A nanobody against a Bacteroidota START-like domain

A tryptophan on one of the target's strands, next to a helix rich in acidic and hydrophobic side chains, was the landmark of this site. The target was a START-like domain-containing protein from a Bacteroidota bacterium, possibly one domain of it, and the binder was a nanobody. All structures and outcomes came from computation, and none was measured experimentally.

Target sequence: MVERVKLDLEFVIKSSPTILFQYLSTPSGLVEWFCDDVNIKGSKSYIFFWDGEENPAELVKKVNGKLVKFKLLNNPAEEYFQFEVTKDELTGDIGLLITDFVDADEVEDMNMIWESQVSDLRHALGLA

Starting nanobody: QVQLAETGGGLVQPGGARTLSCAASESLSSFRFMGWYRQAPGKPRELVAEITKRGYTSYGDSLKGRFTISRDNAANTVNLQMNNLAPEDTALYYCNALRRGPGSVSAYWGQGTQVTVSS

Predicted structure:
């Protein structure tokens, strides 16, 4: 059995917090960088698609302009992924804090995935 | 099972150019990330170039401008154009591709193709 570990990744995103949050929390925004498609059923039931595969999820927490948290229903109940808008107190830089869970031996590969997805996010925001 | 096959390596003179090609056994659209890495003897593997699913690129330090990564969806290949090659570019060049799942990632690597820069 491979141990599951928590990832916390932080990226500087030179965008307004409001625009960034739209890309973290809406179907039209999420499909630009995070997933291939996403469908919402009701207020909290989501289906994320990667490679044509359905991944049912629940929106567990949303704080407008700040944070969105999802649980993937086919993953362990204690796991989640989360996007949080941050602001550096010294520089005023706006950032994105990503929380995820992964097999311990896949950490480097998942870091590469998130870096690639955030690159897509920056381009969608007009930043690169 | 996903297979990646690199071609285009070989011996090249300093200042020369070379194009490497990575053919994938599946559609490139199934990968979140594709890239080229290289490893010289006794050194760690290092990033050369990467391209995202949406086509955005980035490069290892000091390689931008000499090296260009591109994707050919019709040929199902990811290509690396290398210009103005120097002896320090001598290395085994690897193609990779990553596929994202829910809380998981699958990584695929080619066998590598050797580029040797010498007269």
């Amino acid at each position: 059995m491979v141990e599951r570990v928590k990832l916390d990744l932080e990226f500087v995103i030179k965008s307004s917090p409001t625009i960034l949050f739209q890309y973290l929390s809406t179907p039209s925004g999420l499909v630009e960088w995070f997933c291939d498609d996403v469908n919402i059923k009701g207020s909290k039931s989501y289906i994320f698609f990667w490679d044509g595969e359905e991944n049912p999820a629940e929106l567990v927490k949303k704080v407008n302009g700040k944070l969105v948290k999802f649980k993937l229903l086919n993953n362990p109940a204690e796991e989640y992924f989360q996007f949080e808008v941050t602001k550096d107190e010294l520089t005023g830089d706006i950032g994105l804090l990503i929380t995820d869970f992964v097999d311990a031996d896949e950490v480097e590969d998942m870091n590469m995935i998130w870096e690639s997805q955030v690159s897509d996010l920056r381009h969608a925001l007009g930043l690169a | 099972q996903v297979q990646l096959a690199e071609t285009g390596g070989g011996l090249v003179q300093p200042g020369g150019a070379r194009t490497l090609s990575c053919a994938a056994s599946e559609s490139l659209s199934s990968f979140r990330f594709m890239g080229w890495y290289r490893q010289a003897p006794g050194k760690p593997r290092e990033l050369v170039a990467e391209i995202t699913k949406r086509g955005y690129t980035s490069y290892g330090d000091s390689l931008k401008g000499r090296f260009t990564i591109s994707r050919d969806n019709a040929a199902n290949t990811v290509n690396l154009q290398m210009n103005n090659l120097a002896p320090e570019d001598t290395a085994l060049y690897y193609c990779n591709a990553l596929r994202r799942g829910p809380g998981s990632v699958s990584a695929y690597w080619g066998q590598g193709t050797q580029v040797t820069v010498s007269s």

Numbering runs sequentially along each chain, without an antibody scheme. The nanobody's CDR3 lay across that tryptophan, target W50, and the helix around target I113, while CDR2 met the helix farther along, at target D120. Every mutation below was in the nanobody, and the contact partners named are the target's. Each trial began from the incumbent, the best design so far.

The first trial was F33E/N96Y/L98V/G101A. F33 had rested on target M112 and S116, and L98 on M112 and I113, while N96 grazed M112 and G101 grazed W50. The variant scored far below the starting design and had no reliable pose. A charge and a shorter side chain beside M112 may both have spoiled the hydrophobic packing.

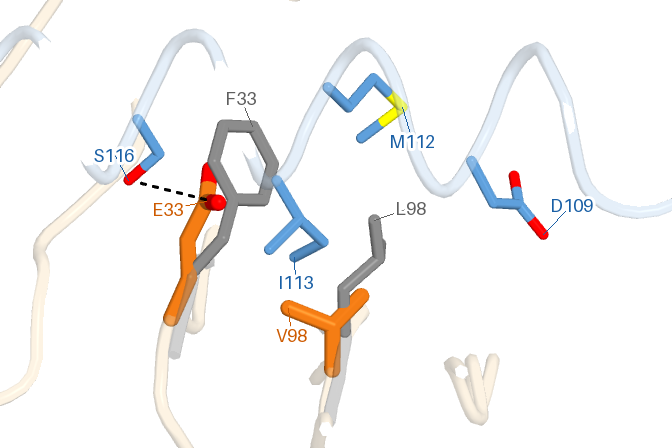
F33E and L98V near target M112, I113 and S116, with old side chains gray, new ones orange and target residues blue. Throughout, dashed lines are the polar contacts of just the one model drawn; the text follows the consensus of the predictions, so the two can differ.

Next came K53N/Y56A/G103S/V105R. In CDR2, K53 had paired with target D36 and Y56 lay against D120 and H123. In CDR3, the G103 backbone bonded to R4, and V105 sat among E106, D109, M110 and I113. Predicted binding was reduced, and the placement became uncertain. Arginine may have been too long for the valine's niche, despite the nearby acids.

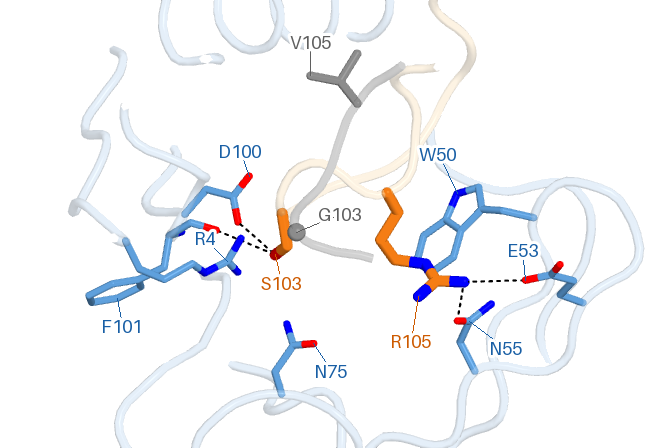
G103S and V105R with target R4, W50, D100 and F101.

A107S changed a CDR3 residue that only brushed target D109. It was predicted to improve binding, and this variant became the incumbent. The serine touched D109 just as lightly, so the contacts did not explain the gain.

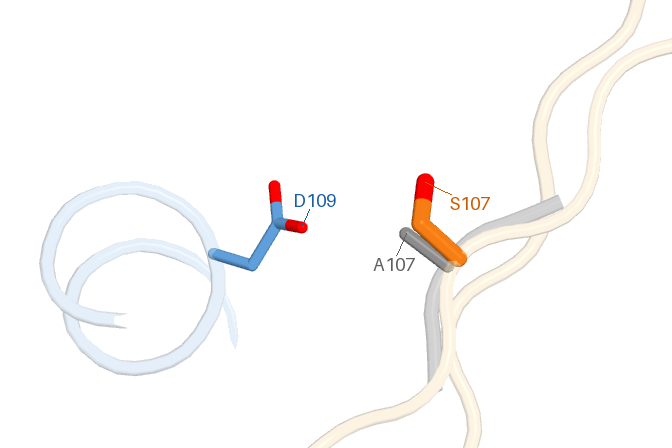
A107S beside target D109.

In S29H/Y56Q/R99P/P102N, S29 had skimmed target D51, R99 formed a salt bridge with it, Y56 lay on D120 and H123, and P102 met N55. The design came out far behind in the prediction, with no dependable pose. Proline at 99 removed a charge and restricted the backbone, either of which could have unsettled CDR3.

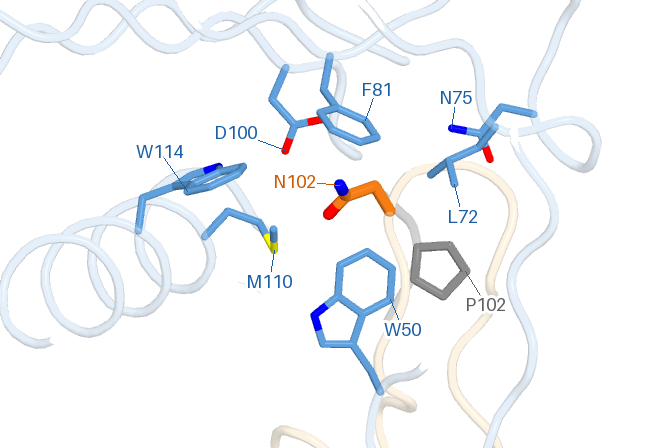
P102N with target W50, L72 and N75.

F33L/K53P/Y56D/G103D altered the contacts with target M112 and S116, D36, D120 and H123, and R4, respectively. Predicted binding was essentially unchanged, and the incumbent stayed. D103 added a salt bridge to R4 and a hydrogen bond to N75, but approached E79. D56 bonded to S119 but sat near D120, P53 lost the D36 pairing, and L33 kept only M112. New bonds and like-charge repulsion may have cancelled out.

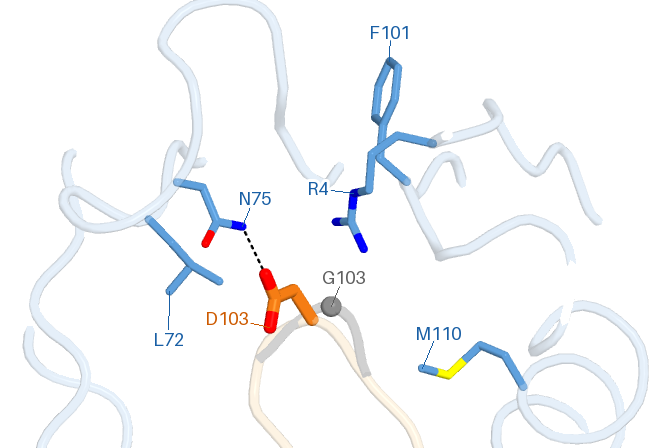
G103D with target R4, L72 and N75.

V105I added one methylene to the valine that packed among target E106, D109, M110 and I113 and bonded to E106 through its backbone. This was predicted to impair binding severely, and no convincing pose emerged. So large a loss from so conservative a change suggested a snug fit against the helix.

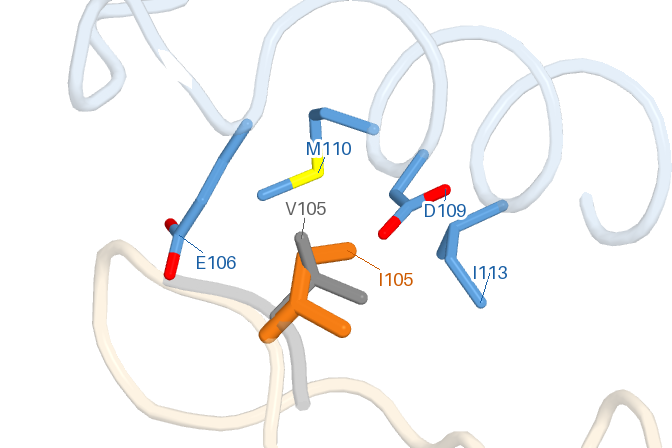
V105I among target E106, D109, M110 and I113.

The following trial was R32Y/Y56G/L98Y/R99S. In the incumbent, R32 paired with target D36, lay along I113 and Q117, and made a backbone bond to S116. Y56 covered D120 and H123, L98 touched D109, M112 and I113, and R99 paired with D51. The variant scored far below the incumbent and could not be placed with confidence. Removing two positive charges from a binder facing an acidic surface was a plausible cause, as was crowding by the tyrosines.

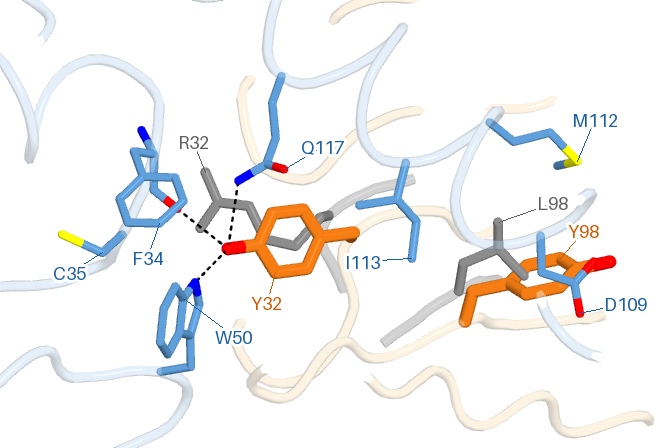
R32Y and L98Y with target C35, M112, I113 and Q117.

V105N put an amide of similar size in place of the valine lying against target M110 and I113. Predicted binding was sharply reduced, without a trustworthy pose. An amide buried against these side chains would give up water with little in return. Together with V105I, this suggested that both shape and hydrophobicity mattered here.

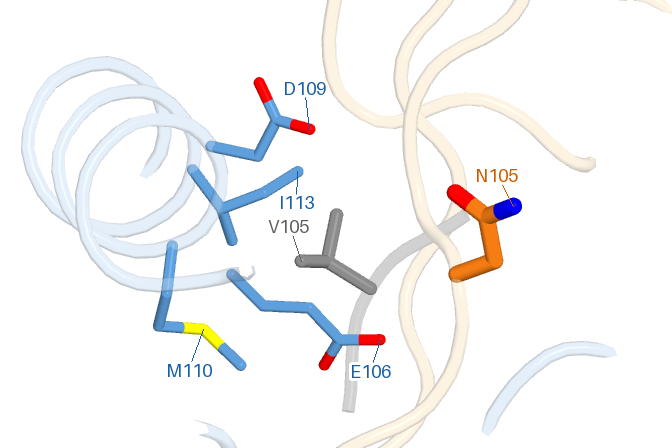
V105N, laid onto the earlier design's pose, with target E106, D109, M110 and I113.

S29Y/S30R/K53N/S107H replaced two serines at the edge of target D51, the lysine paired with D36 and the serine near D109. It came out behind in the prediction. R30 lay against D51 without a salt bridge and H107 bonded to D109, while Y29 and N53 found no steady partner. Binder R32 switched from D36 to D120 and lost its S116 bond, and binder T52 lost its bond to D120. Those losses probably outweighed the peripheral gains.

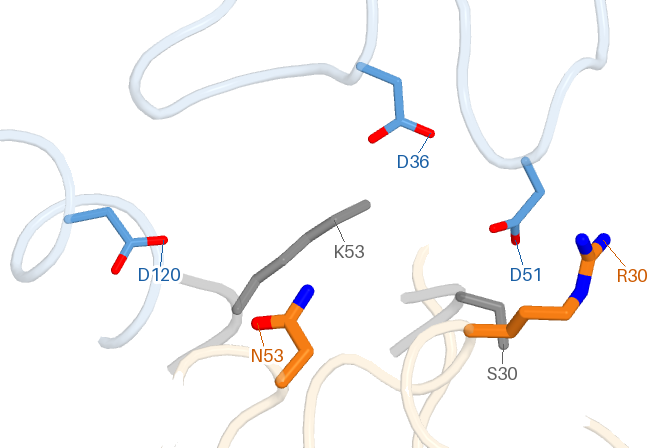
K53N and S30R with target D36, D51 and D120.

T52N/G101S/P102G/S107V involved a threonine that touched target S116 and bonded to D120, a proline on N55, and light contacts from G101 to W50 and S107 to D109. The design scored below the incumbent. N52 kept the D120 bond without the packing, S101 bonded to target E53, the G102 backbone bonded to N55, and V107 still grazed D109. Binder L98 slipped off M112. Exposed hydrogen bonds, which compete with water, may have been a poor exchange for packing.

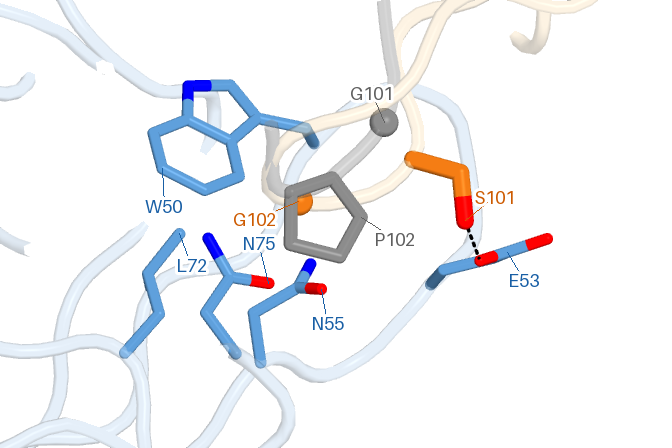
P102G and G101S with target W50, E53 and N55.

Then came T52R/R54K/G101A/S107D. T52 had bonded to target D120, and R54 had paired with E32, lain against D120 and bonded to the backbone of V31 and E32. The other two sat lightly on W50 and D109. The set was predicted to impair binding greatly, leaving the pose unresolved. Arginine may not have fitted the threonine's space, and D107 could have repelled D109.

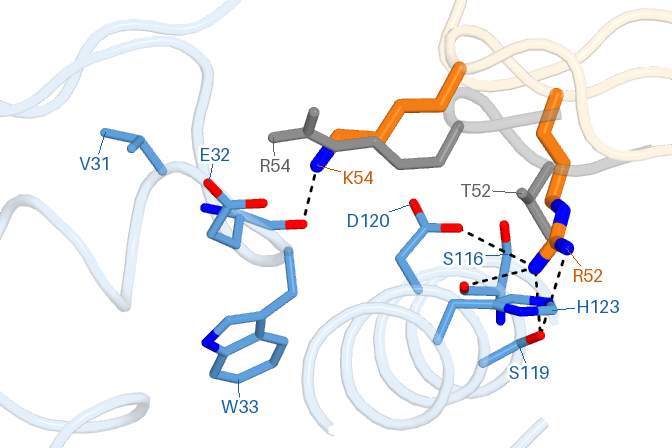
T52R and R54K with target V31, E32, S116 and D120.

F33L/R54G/R99K/P102A changed the ring on target M112 and S116, the arginines paired with E32 and D51, and the proline on N55. Predicted binding was greatly improved, and all four mutations passed into the new incumbent. L33 and K99 kept their predecessors' partners, and G54 made a backbone bond to D120. A102 touched L72 as well as N55 and bonded to N75 through its backbone. Binder S30 gained a bond to D51, and binder R100 reached M110. Releasing the proline may have let CDR3 settle more closely, though no mutation was tested alone.

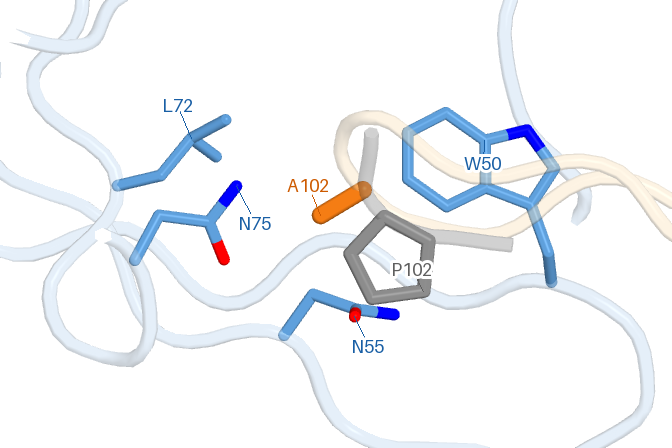
P102A with target W50, N55, L72 and N75.

L98V shortened the leucine that spanned target M112 and I113. The variant came out far behind in the prediction. Valine reached only I113, while binder V105 lost I113 and binder R100 lost M110. The leucine's length therefore seemed to support the neighboring CDR3 packing too, and this mutation may have contributed to the first trial's result.

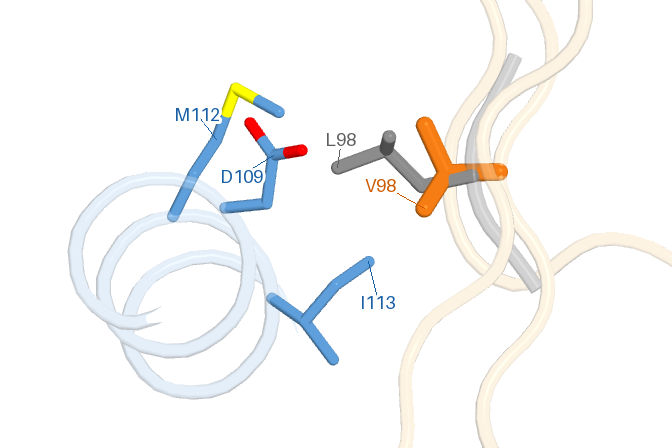
L98V with target D109, M112 and I113.

In S30P/R100N/G101D/S107A, S30 had bonded to target D51, and G101 and S107 had grazed W50 and D109. R100 had stretched across W50, M110, I113 and W114, pairing with target D100 and bonding to Q117. Predicted binding was much reduced. N100 retained only I113, P30 touched D51 without the bond, and D101 and A107 remained marginal. Losing arginine, with its long aliphatic stem and charged tip, was the likeliest cause, although the gain from A107S was also undone.

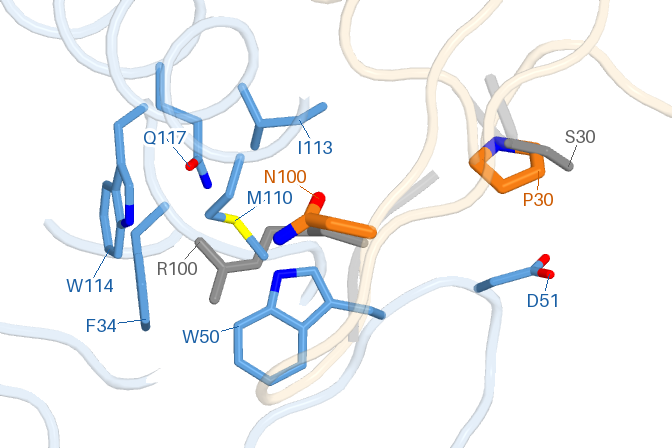
R100N and S30P with target W50, D51, I113, W114 and Q117.

L28I/K53F/G54R/T57S changed the lysine paired with target D36, the glycine whose backbone bonded to D120, and two residues without steady contacts. It scored above the incumbent and replaced it. The restored R54 kept the backbone bond, packed against E32 and D120, and again bonded to the backbone of V31 and E32. F53 only skimmed D36 and D120, while I28 and S57 stayed clear. Binder R32 gained packing on C35, and binder R100 lost W114. The arginine's return may explain the gain, which would mean the earlier improvement came despite R54G.

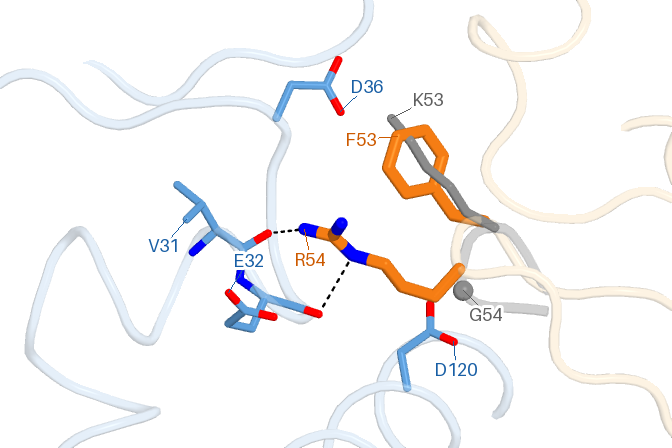
G54R and K53F with target V31, E32, D36 and D120.

R32K/T52N/Y56G/V105I followed. R32 had paired with target D36, bonded to the C35 backbone and lain along C35, I113 and Q117. T52 met S116 and D120, Y56 covered H123, and V105 sat on D109, M110 and I113. The combination was predicted to impair binding. K32 kept only the salt bridge, G56 touched nothing steadily, and N52 bonded to S116 and D120. I105 kept the valine's contacts this time, so the niche could accommodate it in some settings. Lost packing at 32 and 56 was a likely cost.

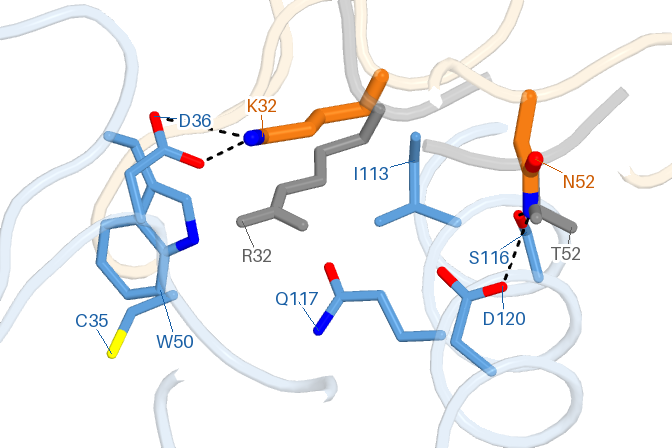
R32K and T52N with target C35, D36, S116 and D120.

S30T/R54L/L98T/V105H altered the serine bonded to target D51, the arginine reaching V31, E32 and D120, and the two aliphatic residues flanking I113. It scored far below the incumbent and yielded no credible pose. Polar replacements at 98 and 105 probably disrupted the hydrophobic patch, consistent with each position's sensitivity when mutated alone.

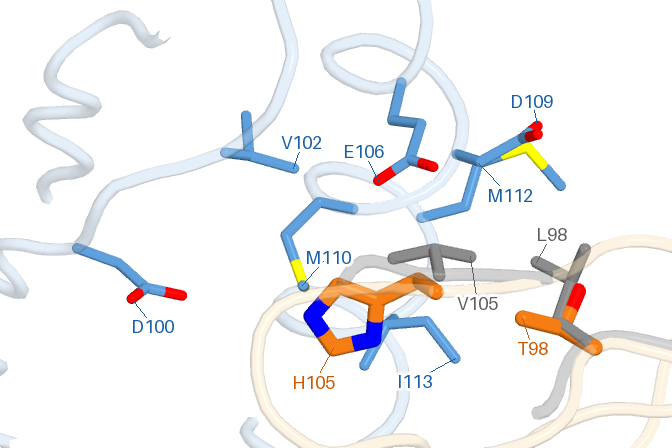
V105H and L98T, laid onto the earlier design's pose, with target M110, M112 and I113.

In R54L/Y56I/G101T/G103P, R54 had bonded to target V31, E32 and D120, Y56 lay on H123, G101 brushed W50 and M110, and G103 bonded to R4. The variant came out far behind in the prediction. L54 packed on D120 and H123 without hydrogen bonds, and I56 stayed on H123. T101 had no steady contact, and P103 touched N75 but lost the R4 bond. Lost hydrogen bonds at both ends of the interface probably contributed.

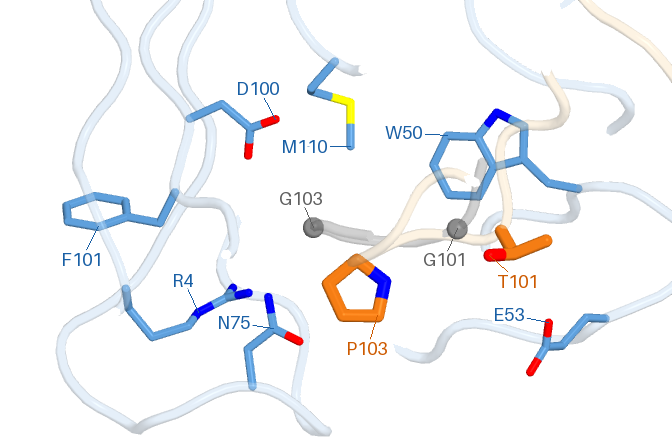
G103P and G101T with target R4, W50 and N75.

The best design overall carried L28I/F33L/K53F/T57S/R99K/P102A/A107S, with R54 back as it began. It scored far above the starting nanobody and had a confidently predicted interface.

Final nanobody: QVQLAETGGGLVQPGGARTLSCAASESISSFRLMGWYRQAPGKPRELVAEITFRGYSSYGDSLKGRFTISRDNAANTVNLQMNNLAPEDTALYYCNALKRGAGSVSSYWGQGTQVTVSS

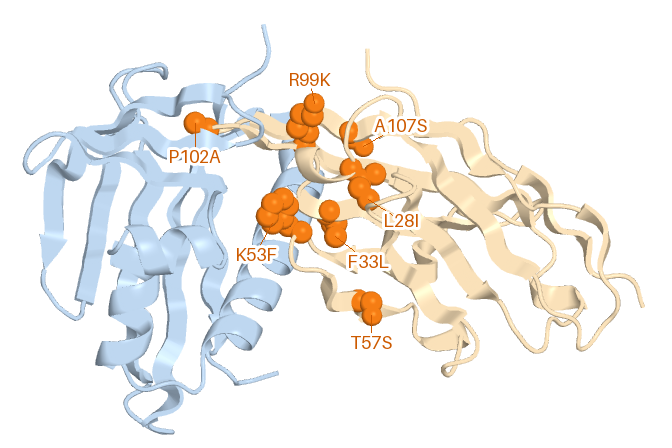
The final complex, with the target pale blue, the binder pale orange and side chains that differ from the start as orange spheres.

For this target, the predictions favored closely fitted aliphatic side chains on the helix around M110, M112 and I113: leucine at binder 98 and valine at 105, the two best supported by single mutations, with leucine also suitable at 33. They favored arginine at binder 100, spanning target W50 to D100, and at 32 and 54, where it combined packing with bonds to the target backbone. Lysine served at 99, opposite target D51, whereas the salt bridge from 53 was dispensable. The best design also had threonine at 52 bonding to target D120, tyrosine at 56 on H123, serine at 30 and 107, and a small-residue CDR3 tip, G101, A102 and G103, with backbone bonds to target N75 and R4. Preferences drawn from combined mutations were less certain. The predictions argued against shortening L98, enlarging V105 or making it polar, trimming the arginines at 32 and 100, and giving up packing for peripheral hydrogen bonds.